The target was an avidin family protein from Nitrosomonas.

Target sequence: MSTDFTNWQIFQSNEDVLIIHSTLNGDQLTGTVVTDDEELVGQLNGSVTGTGFGSIADFKIFWDDGSVGSYLGTLDHDIRLVGITFSVDDPVTQETFVSS

Starting nanobody, numbered sequentially along the chain: EVQLLESGGGEVQPGGSLRLSCAASGFTVSDYAMSWYRQAPGKQREWVSHIRRDGVTNYAESVKGRFTISRDNAKNTLYLQMSSLRAEDTAVYYCARVTYDPVRKQYVWGQGTLVTVKP

This is the structural model for those sequences.
């Protein structure tokens, strides 16, 4: 239910599921990401600023194929991250996401 | 232009072996995650195996221990070595290049090669 940013998942509106193993050290969020089918691996780097409801997460996933996805979201009342993902190279292409 | 061309399919007896090849052009195979999928008549396309850019391989449970994925960077070719073949392995086999771009998984597919395991 709530996201603790250690072992968590992102569910995207395109039905992609990303499995994340990360560490939140102060505001710094770093970790590894794998697609749920395990085909693709990436590295996560960014920040979570604030505490609890209304905290802002702003991070990137650097996939090993060289592509970069941006993630911007907030923690809701259930402490789930909700937001959008987009490519910095083509920002009109977006998906929504929710964490668990 | 990115293209994938499968070959090596054919008819085989149960317990036999085949090696499928997937010749890539327009990109370097070792720079990408590469996968094999298969589709039996009347069924959905299903994942068989992949090799990630970092070289880690994984297999569907139904083929684990019988199939081996590999790549030859000098020939820019992905392989699927199939052994101990069974009737349920009969399918068209497709290779794919997999990326996460721009914000979702993308596949480039080959045309497929038919593997028939005789009853």

All structures and changes in binding were computed, and none was confirmed by measurement.

## Variant 1: V98Y + Y100N

In the binder's CDR3 loop, Val98 lay against target Glu39 and Leu40. Its neighbor Tyr100 hydrogen-bonded to target Gln12 and Asp16, nestled among Leu18, Thr35, Leu40 and Trp63, and made backbone hydrogen bonds to Asp65 and Ser67. The predicted binding verdict on V98Y + Y100N was much worse than the start, which remained the running best. The variant could not be placed reliably on the target, and neither substitution could be blamed alone.

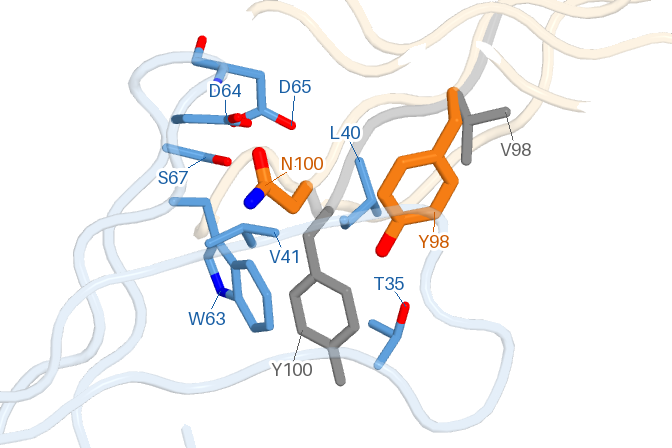
V98Y + Y100N laid onto the earlier pose, with old side chains gray, new ones orange and target residues, including Leu40 and Trp63, blue. Only one of the repeated predictions is pictured each time, with dashes for its possible hydrogen bonds; the text counts only contacts that most of the models share.

## Variant 2: Y100W + D101Y

These substitutions replaced the binder's Tyr100 in its pocket and Asp101, which rested on target Ser67. The binder bearing both was predicted to engage the target more tightly than the running best did, and was carried forward. Trp100 kept the packing and backbone bonds but lost the side-chain hydrogen bonds, while Tyr101 only grazed target Ser87, Asp89 and Asp90. Binder Thr99 lost contact with target Asp65. Removing a negative charge near an acidic surface may have helped, though neither change was tested alone.

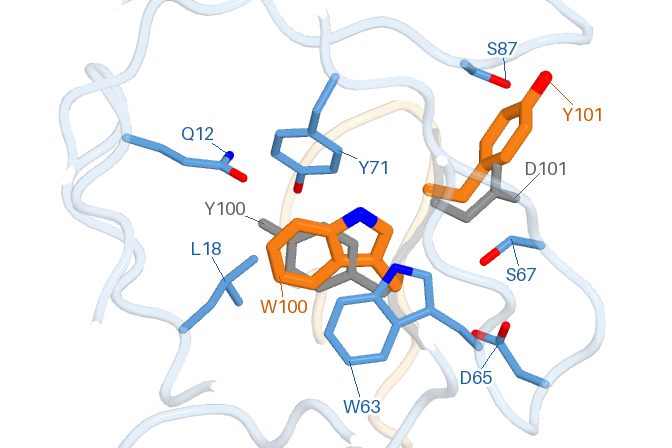
Y100W + D101Y with target Gln12, Leu18, Trp63, Ser67 and Ser87.

## Variant 3: T57I + W100Y

Binder Thr57, in CDR2, had no lasting target contact, while Trp100 filled the pocket. T57I + W100Y was evaluated for its effect on binding, and the computed call was favorable, making this the running best. The restored tyrosine regained its hydrogen bonds to target Gln12 and Asp16. Binder Thr99 returned to target Asp65, and binder Tyr101 settled against target Ser67 and Ser87, although binder Val103 lost touch with target Glu95. Since Ile57 also made no steady contact, the tyrosine hydroxyl was a plausible but unproven source of the gain.

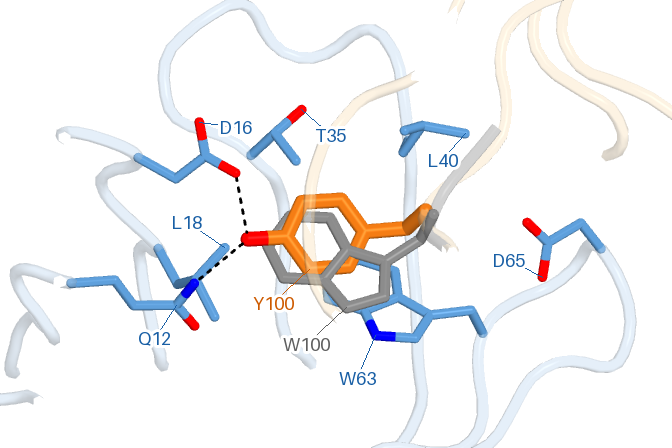
W100Y with target Gln12, Asp16, Leu18 and Trp63.

## Variant 4: P102F

Pro102, in the binder's CDR3, touched target Thr93. Here P102F raised predicted binding and was kept. Phe102 lay against target Asp90, while binder Tyr101 traded contacts with target Ser87 and Asp89 for one with Asp65. The larger ring may have covered more surface, or removing proline may have let the loop settle.

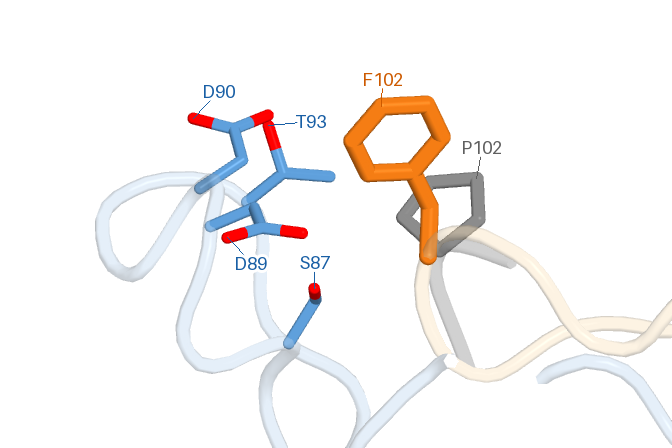
P102F with target Ser87, Asp89, Asp90 and Thr93.

## Variant 5: Y100R

Binder Tyr100 combined nonpolar packing with hydrogen bonds to target Gln12 and Asp16. The modelled verdict on Y100R was that binding worsened greatly, and it was dropped. Arginine formed a salt bridge with target Asp16 and hydrogen bonds to Gln12 and Tyr71, but no longer touched Leu18 or Thr35. A charge pair apparently could not repay the cost of replacing a ring with a charged group in a partly nonpolar pocket.

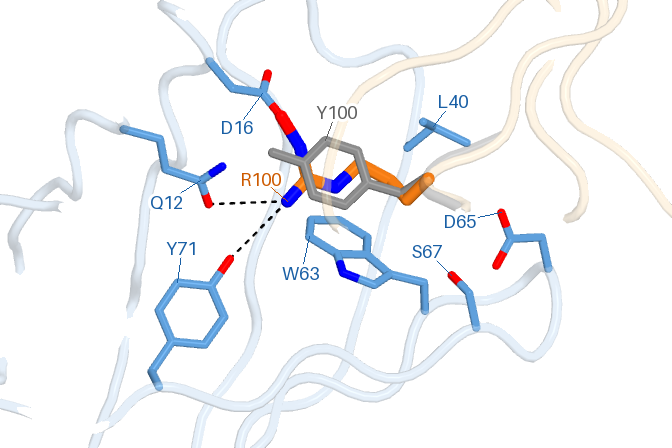
Y100R with target Gln12, Asp16, Trp63 and Tyr71.

## Variant 6: K105N

Lys105, in the binder's CDR3, formed salt bridges with target Asp37 and Glu39 and a backbone hydrogen bond to Asp16. The binder bearing K105N was expected to engage the target far less tightly than the running best did, and was set aside. No dependable pose emerged. Short, neutral asparagine presumably could not replace a positive charge held between acidic side chains.

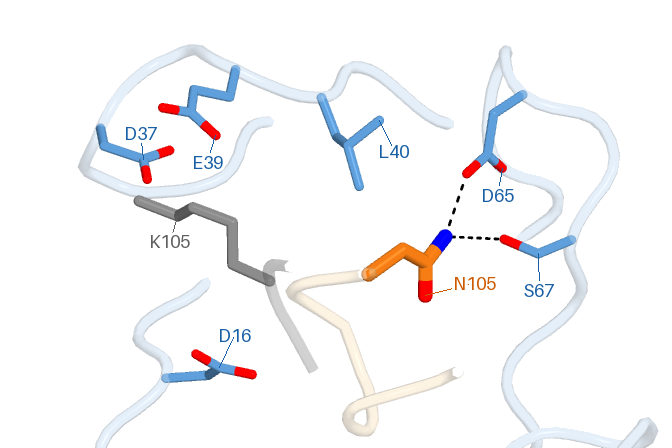
K105N with target Asp16, Asp37 and Glu39.

## Variant 7: Y100N

This substitution removed the ring of binder Tyr100, whose side chain reached target Gln12, Asp16, Leu18 and Thr35. Y100N was assessed alone, and the predicted call on binding was unfavorable, so tyrosine stayed. Asparagine kept the backbone bonds and touched target Leu40 and Trp63, but lost the other contacts. It probably underfilled the pocket, which seemed less costly than inserting arginine.

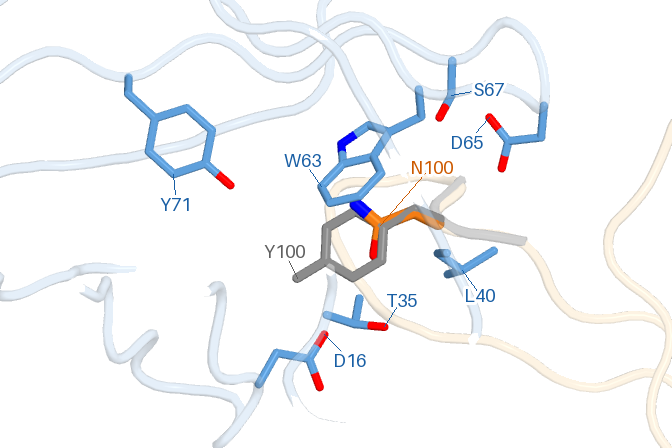
Y100N with target Asp16, Thr35, Leu40 and Trp63.

## Variant 8: Y107I

Tyr107, late in the binder's CDR3, hydrogen-bonded to target Glu39. Here Y107I sharply lowered computed binding and was not kept. Isoleucine made no persistent contact with the target. It lacked both tyrosine's reach and its hydroxyl, so the loss likely came from depriving that glutamate of a partner.

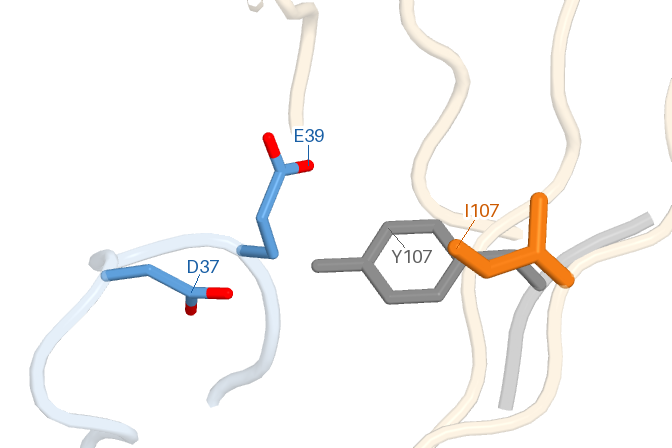
Y107I with target Asp37 and Glu39.

## Variant 9: Y101Q + F102Y

Binder Tyr101 rested on target Asp65 and Ser67, and binder Phe102 on target Asp90. The predicted binding verdict on Y101Q + F102Y was roughly steady, and the running best stood. Gln101 only brushed the same partners, while Tyr102 preserved its predecessor's contact. This suggested that position 101 did not need a ring and that 102 tolerated a hydroxyl, although opposing effects could have cancelled.

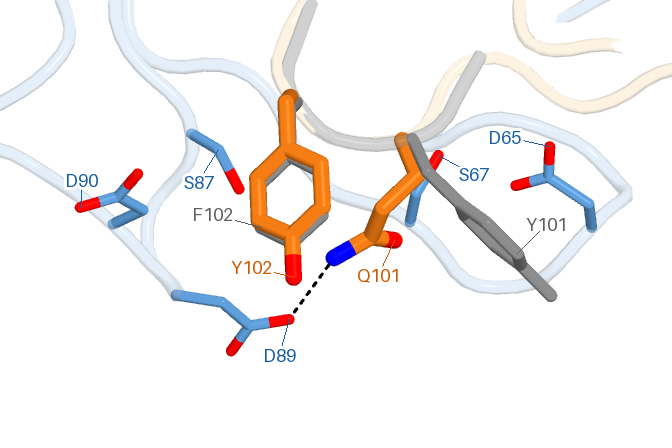
Y101Q + F102Y with target Asp65, Ser67 and Asp90.

## Variant 10: R53P + Y100H

Arg53, in the binder's CDR2, lay against target Asp64 and hydrogen-bonded to its backbone, while binder Tyr100 occupied the pocket. With R53P + Y100H, the binder was modelled as engaging the target much less tightly than the running best did, and both were discarded. Pro53 had no stable contact. His100 hydrogen-bonded to target Trp63 but lost Gln12, Asp16, Leu18 and Thr35. Either loss could have mattered, as could proline's constraint on the CDR2 backbone.

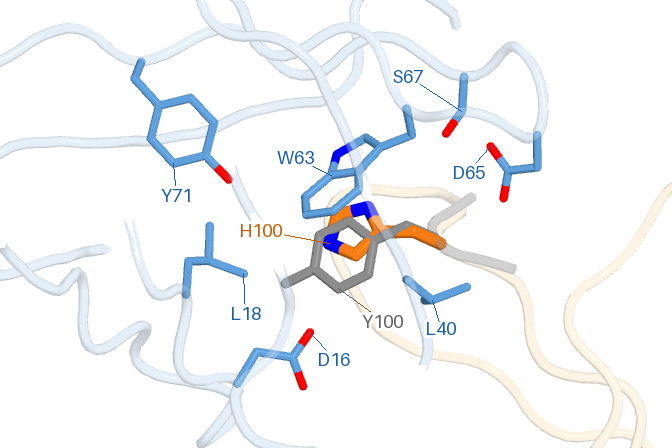
Y100H with target Asp16, Leu18, Leu40 and Trp63.

## Variant 11: R52K

Arg52, also in the binder's CDR2, lay across target Glu39 and Val41. R52K was evaluated for binding, and the computed call was strongly unfavorable, so arginine stayed. Lysine hydrogen-bonded to the backbone of target Glu38, while binder His50 and Asn58 lost their hold on that residue. With the charge unchanged, arginine's broad, flat end group probably mattered for packing and for keeping its neighbors in place.

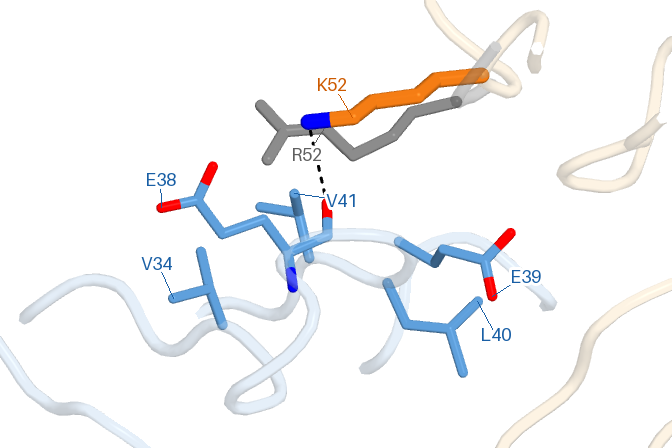
R52K with target Glu38, Glu39 and Val41.

## Variant 12: Y100L + F102I

Aliphatic side chains replaced two binder rings, Tyr100 in the pocket and Phe102 against target Asp90. Here Y100L + F102I greatly lowered predicted binding and was rejected. The modelled complex was too uncertain to assign contacts. Leucine's inability to make tyrosine's side-chain hydrogen bonds may have contributed, but its effect was not separated from that of Ile102.

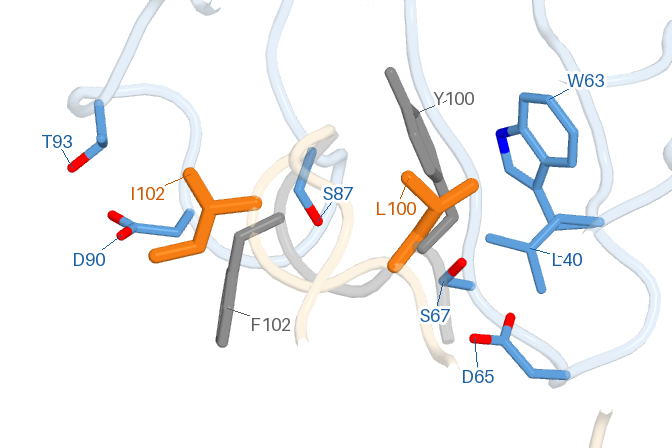
Y100L + F102I with target Leu40, Trp63 and Asp90.

## Variant 13: Y100Q + K105Y

Binder Tyr100 bonded to target Gln12 and Asp16, and binder Lys105 paired with target Asp37 and Glu39. The computed verdict on Y100Q + K105Y was far weaker binding, leaving the running best unchanged. No trustworthy binding arrangement was found. Losing both the ring and the positive charge was a likely cause, consistent with the single substitutions at these positions.

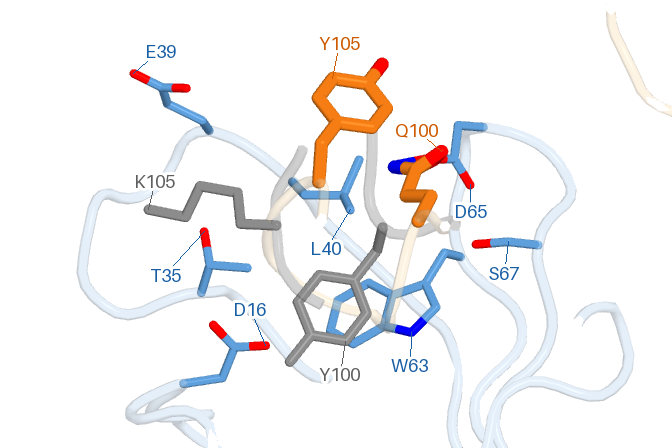
Y100Q + K105Y with target Asp16, Glu39, Leu40 and Trp63.

## Variant 14: Y32W + Y107L

Tyr32, in the binder's CDR1, leaned on target Asp65, and binder Tyr107 bonded to target Glu39. The binder bearing Y32W + Y107L was predicted to hold the target far less tightly than the running best did, and was not retained. Its placement was uncertain. Leucine, like isoleucine earlier, could not supply the hydrogen bond at 107, which might have sufficed to explain the result. The effect of Trp32 remained unknown.

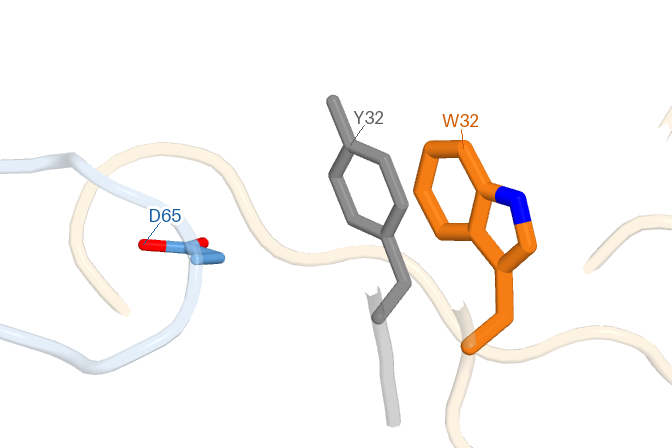
Y32W with target Asp65.

## Variant 15: Y100R + V103L

Near the pocket-filling Tyr100, binder Val103 touched target Thr85 and Phe86 and made backbone hydrogen bonds to Gln12 and Asn14. Y100R + V103L was evaluated, and the predicted call on binding was heavily unfavorable, so neither was kept. Leu103 added contacts with target Ser87 and Glu95. Arg100 again paired with target Asp16 but lost Leu18, Thr35 and Leu40, and binder Lys105 lost its backbone bond to target Asp16. Arginine probably drove the decline, as it had alone, and leucine's extra contacts did not rescue it.

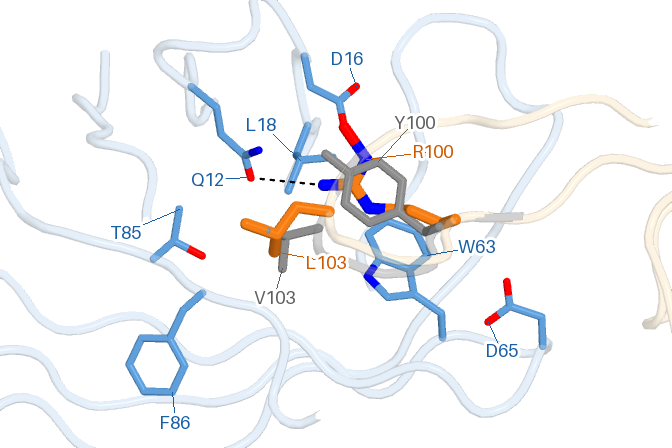
Y100R + V103L with target Gln12, Asp16, Thr85 and Phe86.

## Variant 16: V98I + Y107P

Binder Val98 sat against target Glu39 and Leu40, and binder Tyr107 hydrogen-bonded to the same glutamate. Here V98I + Y107P steeply lowered modelled binding and was dropped. No reliable pose was available to explain this. Proline removed the hydroxyl and may have distorted the loop, while the role of Ile98 was unresolved.

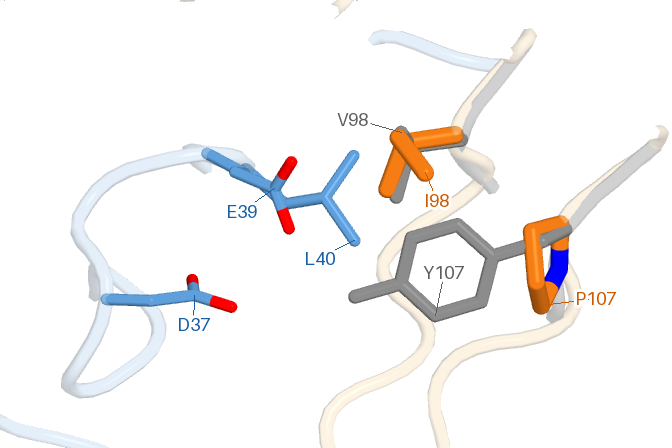
V98I + Y107P laid onto the earlier pose, with target Asp37, Glu39 and Leu40.

## The overall best and what the predictions favored

Variant 4 was the overall best. It carried T57I + D101Y + P102F and was predicted to bind far better than the start, with a confidently modelled interface.

Final sequence: EVQLLESGGGEVQPGGSLRLSCAASGFTVSDYAMSWYRQAPGKQREWVSHIRRDGVINYAESVKGRFTISRDNAKNTLYLQMSSLRAEDTAVYYCARVTYYFVRKQYVWGQGTLVTVKP

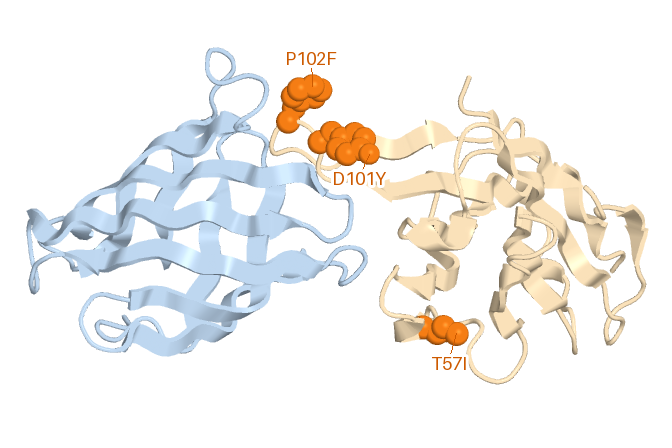
The final complex, with the target pale blue, the binder pale orange and the side chains changed by T57I + D101Y + P102F as orange spheres.

The predictions favored tyrosine at binder position 100, with its ring among target Leu18, Leu40 and Trp63 and its hydroxyl reaching Gln12 and Asp16. Tryptophan appeared tolerable there, but every variant with a smaller or charged replacement fared worse.

The target's acidic stretch from Asp37 to Glu39 was best served by a positive lysine at binder position 105, a hydrogen-bonding tyrosine at 107 and arginine rather than lysine at 52. Binder Ser35, Tyr37, His50 and Asn58 also bonded to this stretch, though they were never varied. Positions 101 and 102 seemed more permissive, with the predictions leaning toward a neutral residue followed by an aromatic one. The changes they argued against were underfilling or charging the pocket at 100 and disturbing the partners of the acidic stretch, even with a side chain of the same charge.